Client: My target is the crossover junction endodeoxyribonuclease RuvC from the Parcubacteria group: MKILGIDPGTHRIGYGLILRKNGLKPVAYGVIEIQEGSILIAAEQFQKLLEKLKPNLVAVEKLFFSKNRKTALSVAQTRGILMLKILENKIPLVEYGPMEIKQAVTGYGLSDKKAVSFMVKRFLNMPEISGYDDASDALAIAITAANRIHLNNNL

My starting nanobody is: QVQLVESGGGVVQPGRSLRLSCAASGFTFSFFAMGWYRQAPGKQRELVAYINLFGSRTRYADSVKGRFTISRDNSKNTMYLQMNSLKPEDTAVYYCARKGGEFFAPDYWGQGTQVTVSS

Computed backbone of the complex, before any changes:
Amino acid sequence: MKILGIDPGTHRIGYGLILRKNGLKPVAYGVIEIQEGSILIAAEQFQKLLEKLKPNLVAVEKLFFSKNRKTALSVAQTRGILMLKILENKIPLVEYGPMEIKQAVTGYGLSDKKAVSFMVKRFLNMPEISGYDDASDALAIAITAANRIHLNNNL
Amino acid sequence: QVQLVESGGGVVQPGRSLRLSCAASGFTFSFFAMGWYRQAPGKQRELVAYINLFGSRTRYADSVKGRFTISRDNSKNTMYLQMNSLKPEDTAVYYCARKGGEFFAPDYWGQGTQVTVSS
């Protein structure tokens, strides 16, 4: 089962694809570049990513209010476009809160980004990931989904 | 096992061209961005060129813009660096690297191939 986590931003979309088969393995991760305010570029780039990666499930972080209204609106617009593309492709979509993701990955809902990044590398047995906040966050979202679905499958 | 194997290096005169290749195996090549790095003697390793996973976005160090071209062929699991108008300051070991994006540190490296530009 391939689980795709996504982390939408103003200039790029973080992504992390994991395979759940006798444990968790990273299959792809990184960013795709978009243009702030361009609905068409975001939709086209994300559609290409979905066609390339062919996930069975997509996981996203629930939108958080930000004091920066301009950034929050741009991120919300991008996120809405991505959710539309996921639904158009008939791929199951799940959402998780920020504290829920941190708790699932580190065991502590108030963990910082360093702790999350460290545990992502350990969960996936990955080399060092320096400067990969967007990709690391996307992988954390995917791990959260894998842990939730894994518990259900063991029943 | 991830493997990146560079080829095409050599000794050439200034003004000539070389084409480097990087053969990738042990992962799905088309899922990752890639970069070419170089390290001259006594210098730090530096990014020369970047290409995204689609092949649609590239970036170059200022010192090579207009002379070097990065490309990829996902059907052959191969990345290329076409190096034109070579200068002595291009002398270095050139490394293929797997990346998550333009500003990402590489997670896997090739062994390197020597490029020497001298009269």

What is the site like?

Consultant: It spans target strands carrying Y15 and V27 through E33, a helix bearing K48, L49, K52 and L53, and a loop from P127 to Y132. All structures and binding effects discussed here are computed, not measured.

Client: In the first round, should F31W be considered a downgrade from the starting nanobody?

Consultant: Yes, a predicted downgrade. Binder F31, in CDR1, nestles against target V27, A28, K52 and L53, while its backbone hydrogen-bonds to target Y15. With tryptophan, the binder cannot be placed reliably. The larger ring may not fit between strand and helix.

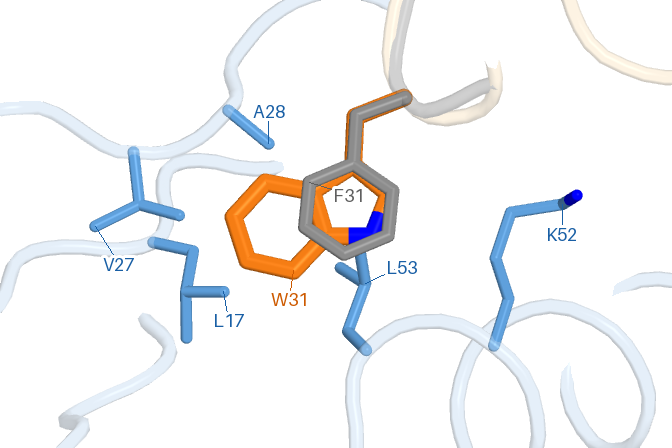
F31W laid onto the earlier pose near target V27, A28, K52 and L53, with the old side chain gray, the new one orange and target residues blue. Each close-up shows one of several predicted models, with close polar atoms joined by dashes; the description keeps to bonds found in a majority of the models.

Client: How does binding shift, if at all, with F54L?

Consultant: It shifts downward in the prediction. Binder F54, in CDR2, rests against target I32, K48, L49 and K52, and the variant's pose is uncertain. Leucine is still hydrophobic, but probably covers those residues, including the lysines' hydrocarbon stems, less well than a flat ring.

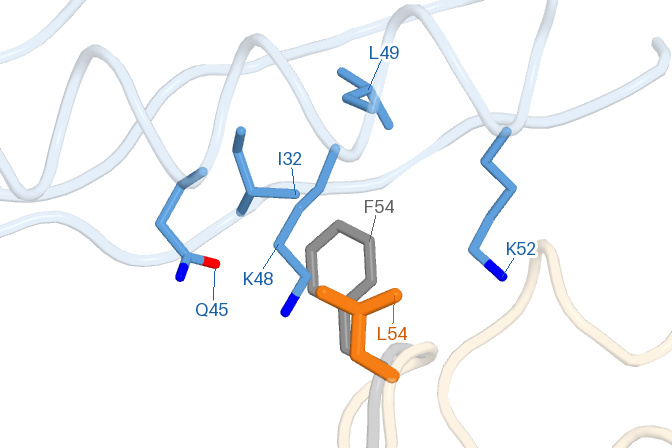
F54L laid onto the earlier pose beside target I32, K48, L49 and K52.

Client: Is F31Q favourable or unfavourable for binding?

Consultant: Unfavourable, as modelled. No dependable pose emerges, and polar glutamine seems a poor partner for target V27, A28 and L53. Together with the tryptophan result, this suggests that both size and hydrophobicity matter here.

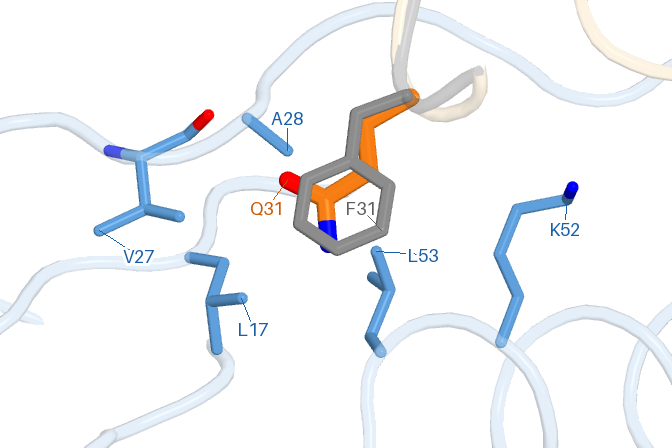
F31Q laid onto the earlier pose near target V27, A28, K52 and L53.

Client: What is the expected effect of D107F?

Consultant: It is expected to diminish binding. Binder D107, in CDR3, hydrogen-bonds to target Y29. Phenylalanine's side chain cannot accept that bond, which may be why the variant has no clear placement. The starting design remains the running best.

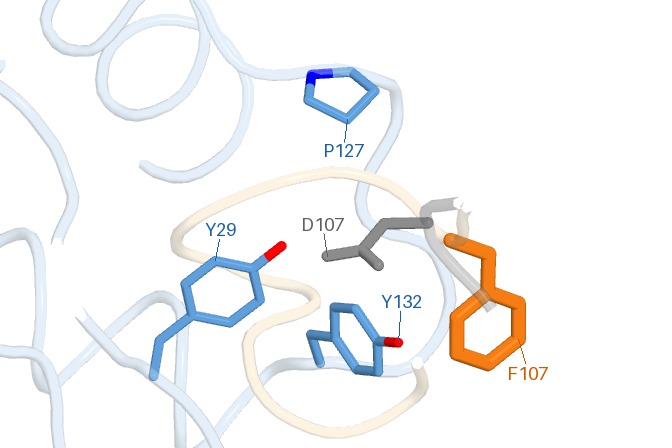
D107F laid onto the earlier pose beside target Y29, P127 and Y132.

Client: Is F103R a downgrade from the running best?

Consultant: No, a predicted upgrade, and it carries forward. Binder F103 only grazes target G131, so there is little packing to lose. The arginine lies near target R12, however, where like charges should repel. The contacts don't explain this gain.

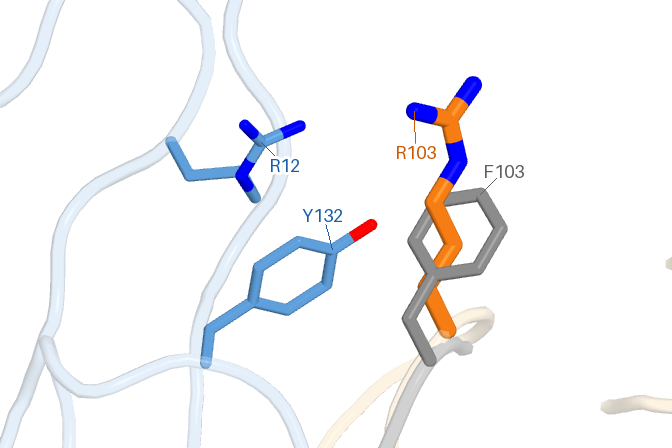
F103R with target R12 and Y132.

Client: Which way, if any, does binding shift with F54E/G101V?

Consultant: Sharply downward, by prediction. Binder F54 loses the ring that lies against the target helix, and G101, which skims target V31, gains a branched side chain. The resulting pose is unreliable, and this round cannot divide the blame.

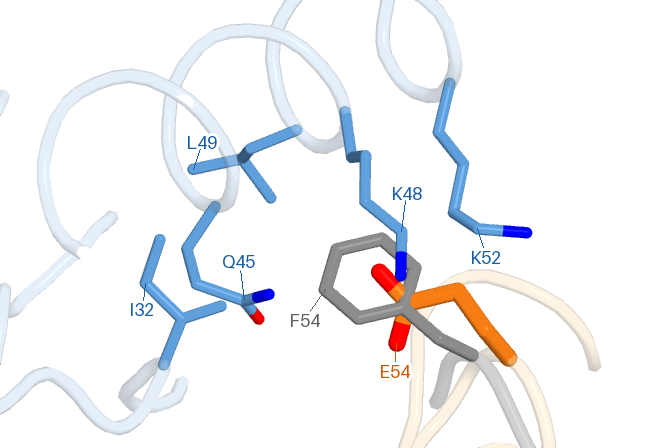
The F54E swap laid onto the earlier pose near target I32, K48, L49 and K52.

Client: Would you call F104T favourable or unfavourable?

Consultant: Favourable in the prediction, so it joins the running best. Binder F104 contacts target G30, V31, Y132 and A135. Threonine instead sits against target G131 and Y132 and hydrogen-bonds to the latter, while binder F54 loses touch with target I32. A small polar residue may suit this loop better.

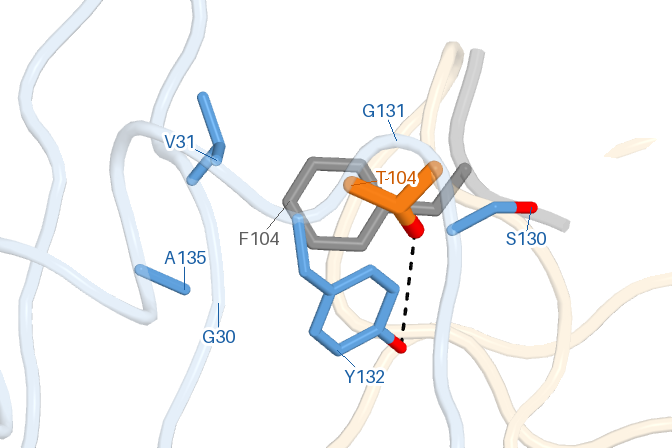
F104T among target G30, V31, G131, Y132 and A135.

Client: Briefly, what should I expect from G101V alone?

Consultant: It is expected to diminish binding greatly. Binder G101 has only a glancing contact with target V31, yet valine leaves no trustworthy pose. CDR3 may need glycine's compactness or backbone freedom here. This swap could account for the earlier pair's decline, though that doesn't clear F54E.

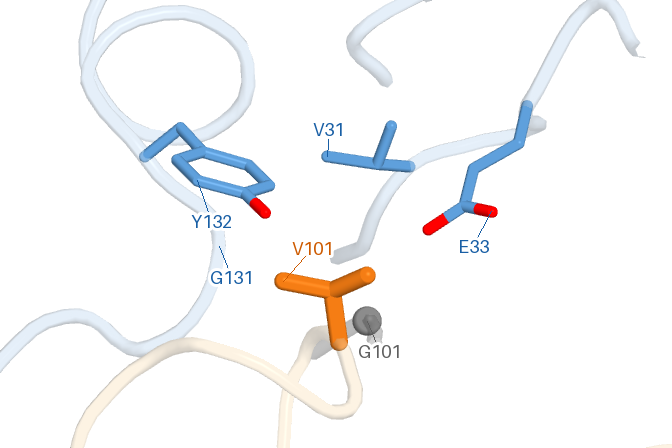
G101V with target V31, E33, G131 and Y132.

Client: Should I count R103W as a downgrade?

Consultant: Yes, a computed downgrade. Tryptophan removes the like-charge pairing with target R12 but finds no lasting contact, although binder F31 regains its backbone bond to target Y15. Arginine outranks both phenylalanine and tryptophan, perhaps because a position with so little packing prefers a water-friendly side chain.

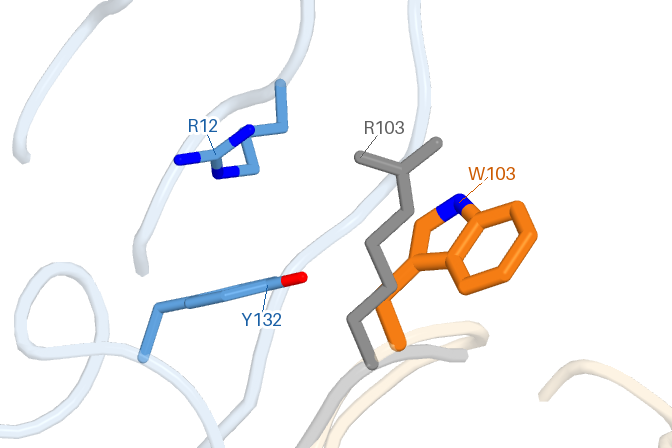
R103W with target R12 and Y132.

Client: Does binding shift with G100S/R103Y?

Consultant: It is predicted to shift downward. Binder G100 uses its backbone to hydrogen-bond with target V31 and Y132. Serine keeps the first bond, loses the second and touches target Y29, while binder Y103 leans on target Y132. Elsewhere, binder F31 recovers its backbone bond to target Y15, and binder S30 loses its own to target K52. The pair ranks lower despite new packing, and neither swap can be singled out.

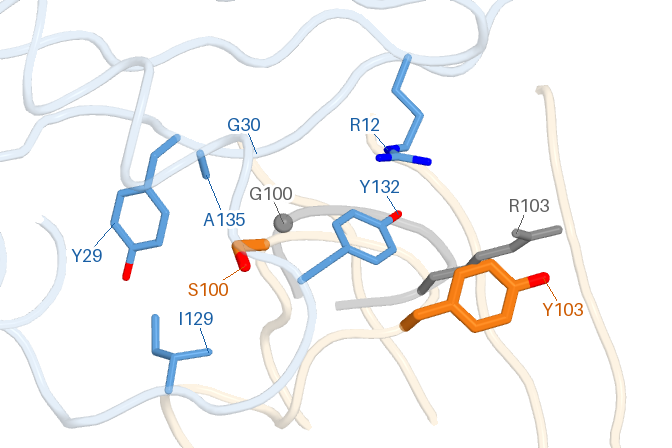
G100S/R103Y near target R12, Y29, G30 and Y132.

Client: State whether S56N/R57Y is favourable or unfavourable.

Consultant: Favourable, as computed, and both swaps enter the running best. Binder S56 has no consistent partner, whereas asparagine brushes target Q45 and K48. Binder R57 lies against target E33, and tyrosine extends that contact to Q35. Binder Y50 now packs against target E33 and recovers its hydrogen bond there. Again, binder F31's backbone bond returns and S30's disappears. Better packing around target E33 may explain the gain, but the credit belongs to the pair.

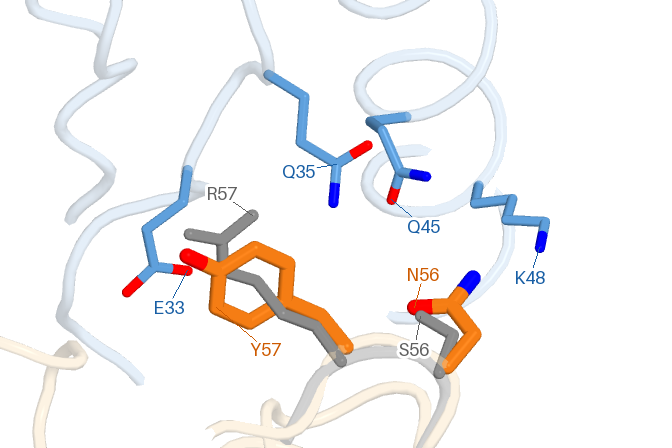
S56N/R57Y with target E33, Q35, Q45 and K48.

Client: For my report, what is the expected effect of Y50W?

Consultant: It is expected to weaken binding. Tryptophan still rests against target E33 but lacks the hydrogen bond that binder Y50 makes. Tyrosine's hydroxyl is probably better placed to meet the carboxylate.

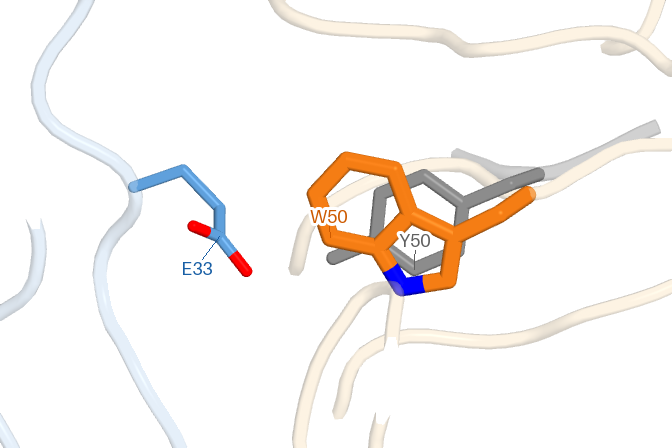
Y50W beside target E33.

Client: Would F54Q/E102D be a downgrade from the running best?

Consultant: Yes, a large predicted downgrade. Binder F54 at this stage lies against target Q45, K48, L49 and K52. Binder E102 makes a backbone hydrogen bond to target E33, despite their shared negative charge. The variant has no convincing pose. Losing the ring is a plausible cause, given F54L, but the shorter aspartate may contribute.

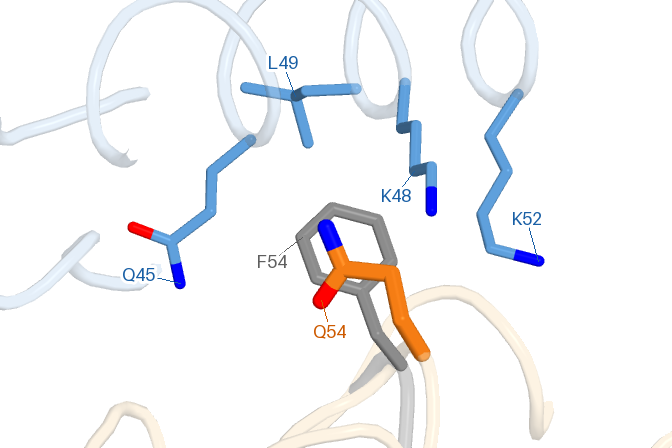
The F54Q swap with target Q45, K48, L49 and K52.

Client: Can you tell me how binding shifts with F32Y/T104G?

Consultant: Steeply downward, as modelled. Binder F32 covers target V27, A28 and Y29, and binder T104 now rests on target G131. With both swaps, the placement becomes uncertain. An added hydroxyl might be hard to accommodate, or glycine might loosen CDR3, but neither swap appears alone.

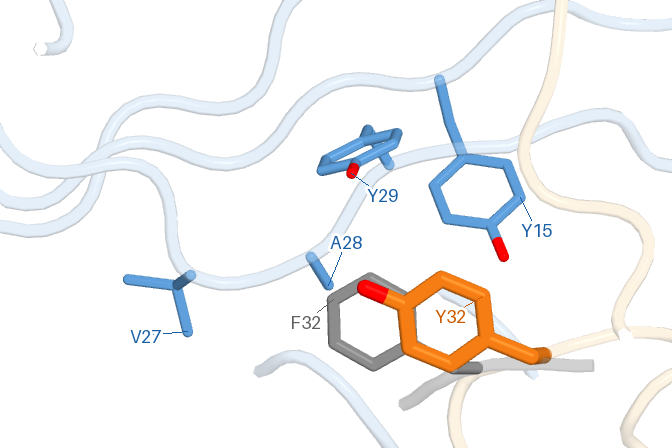
The F32Y swap with target Y15, V27, A28 and Y29.

Client: And is N52H favourable or unfavourable?

Consultant: Strongly unfavourable in the prediction. Binder N52 only skims target E33, and histidine makes similarly faint contact with target V31, I32 and Q45. However, binder Y50 loses both its hydrogen bond and its packing with target E33. The bulkier ring probably disturbs that neighbouring arrangement.

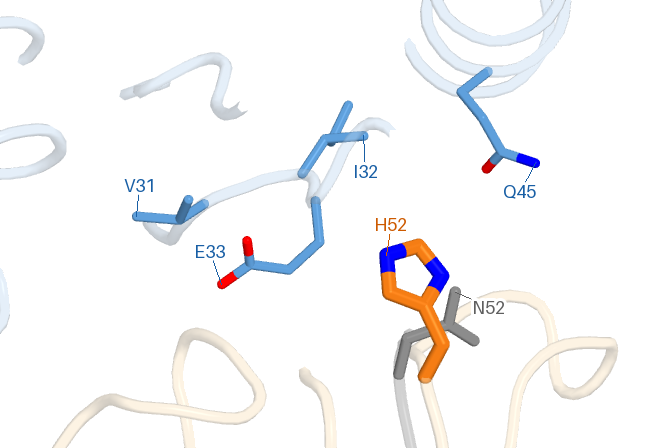
N52H among target V31, I32, E33 and Q45.

Client: Which design ranks highest overall?

Consultant: The one carrying S56N/R57Y/F103R/T104 in place of the original residues, the last from F104T. Its predicted binding is far better than the starting design's, with moderate confidence in the interface. Its sequence is: QVQLVESGGGVVQPGRSLRLSCAASGFTFSFFAMGWYRQAPGKQRELVAYINLFGNYTRYADSVKGRFTISRDNSKNTMYLQMNSLKPEDTAVYYCARKGGERTAPDYWGQGTQVTVSS

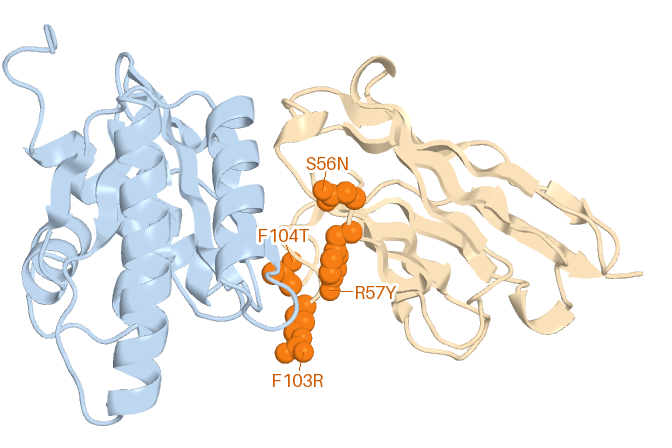
The whole final complex, with the target pale blue, the binder pale orange and side chains that differ from the start as orange spheres.

Client: So what does this target want from a binder?

Consultant: The predictions favour phenylalanine at binder positions 31 and 54, against the target's strand and helix, with F32 packing alongside. They favour hydrogen-bonding side chains at binder Y50 and D107, facing target E33 and Y29 respectively, and the N56 and Y57 pair in CDR2. In CDR3, the best design keeps G100's backbone bond to target V31, with glycine at 101, arginine at 103 and small, polar threonine at 104.

They argue against a larger or polar residue at binder position 31, giving up the ring at 54, or trading those hydrogen bonds for bulk. They also disfavour valine at 101 and histidine at 52, so a residue that hardly meets the target is not necessarily free to grow.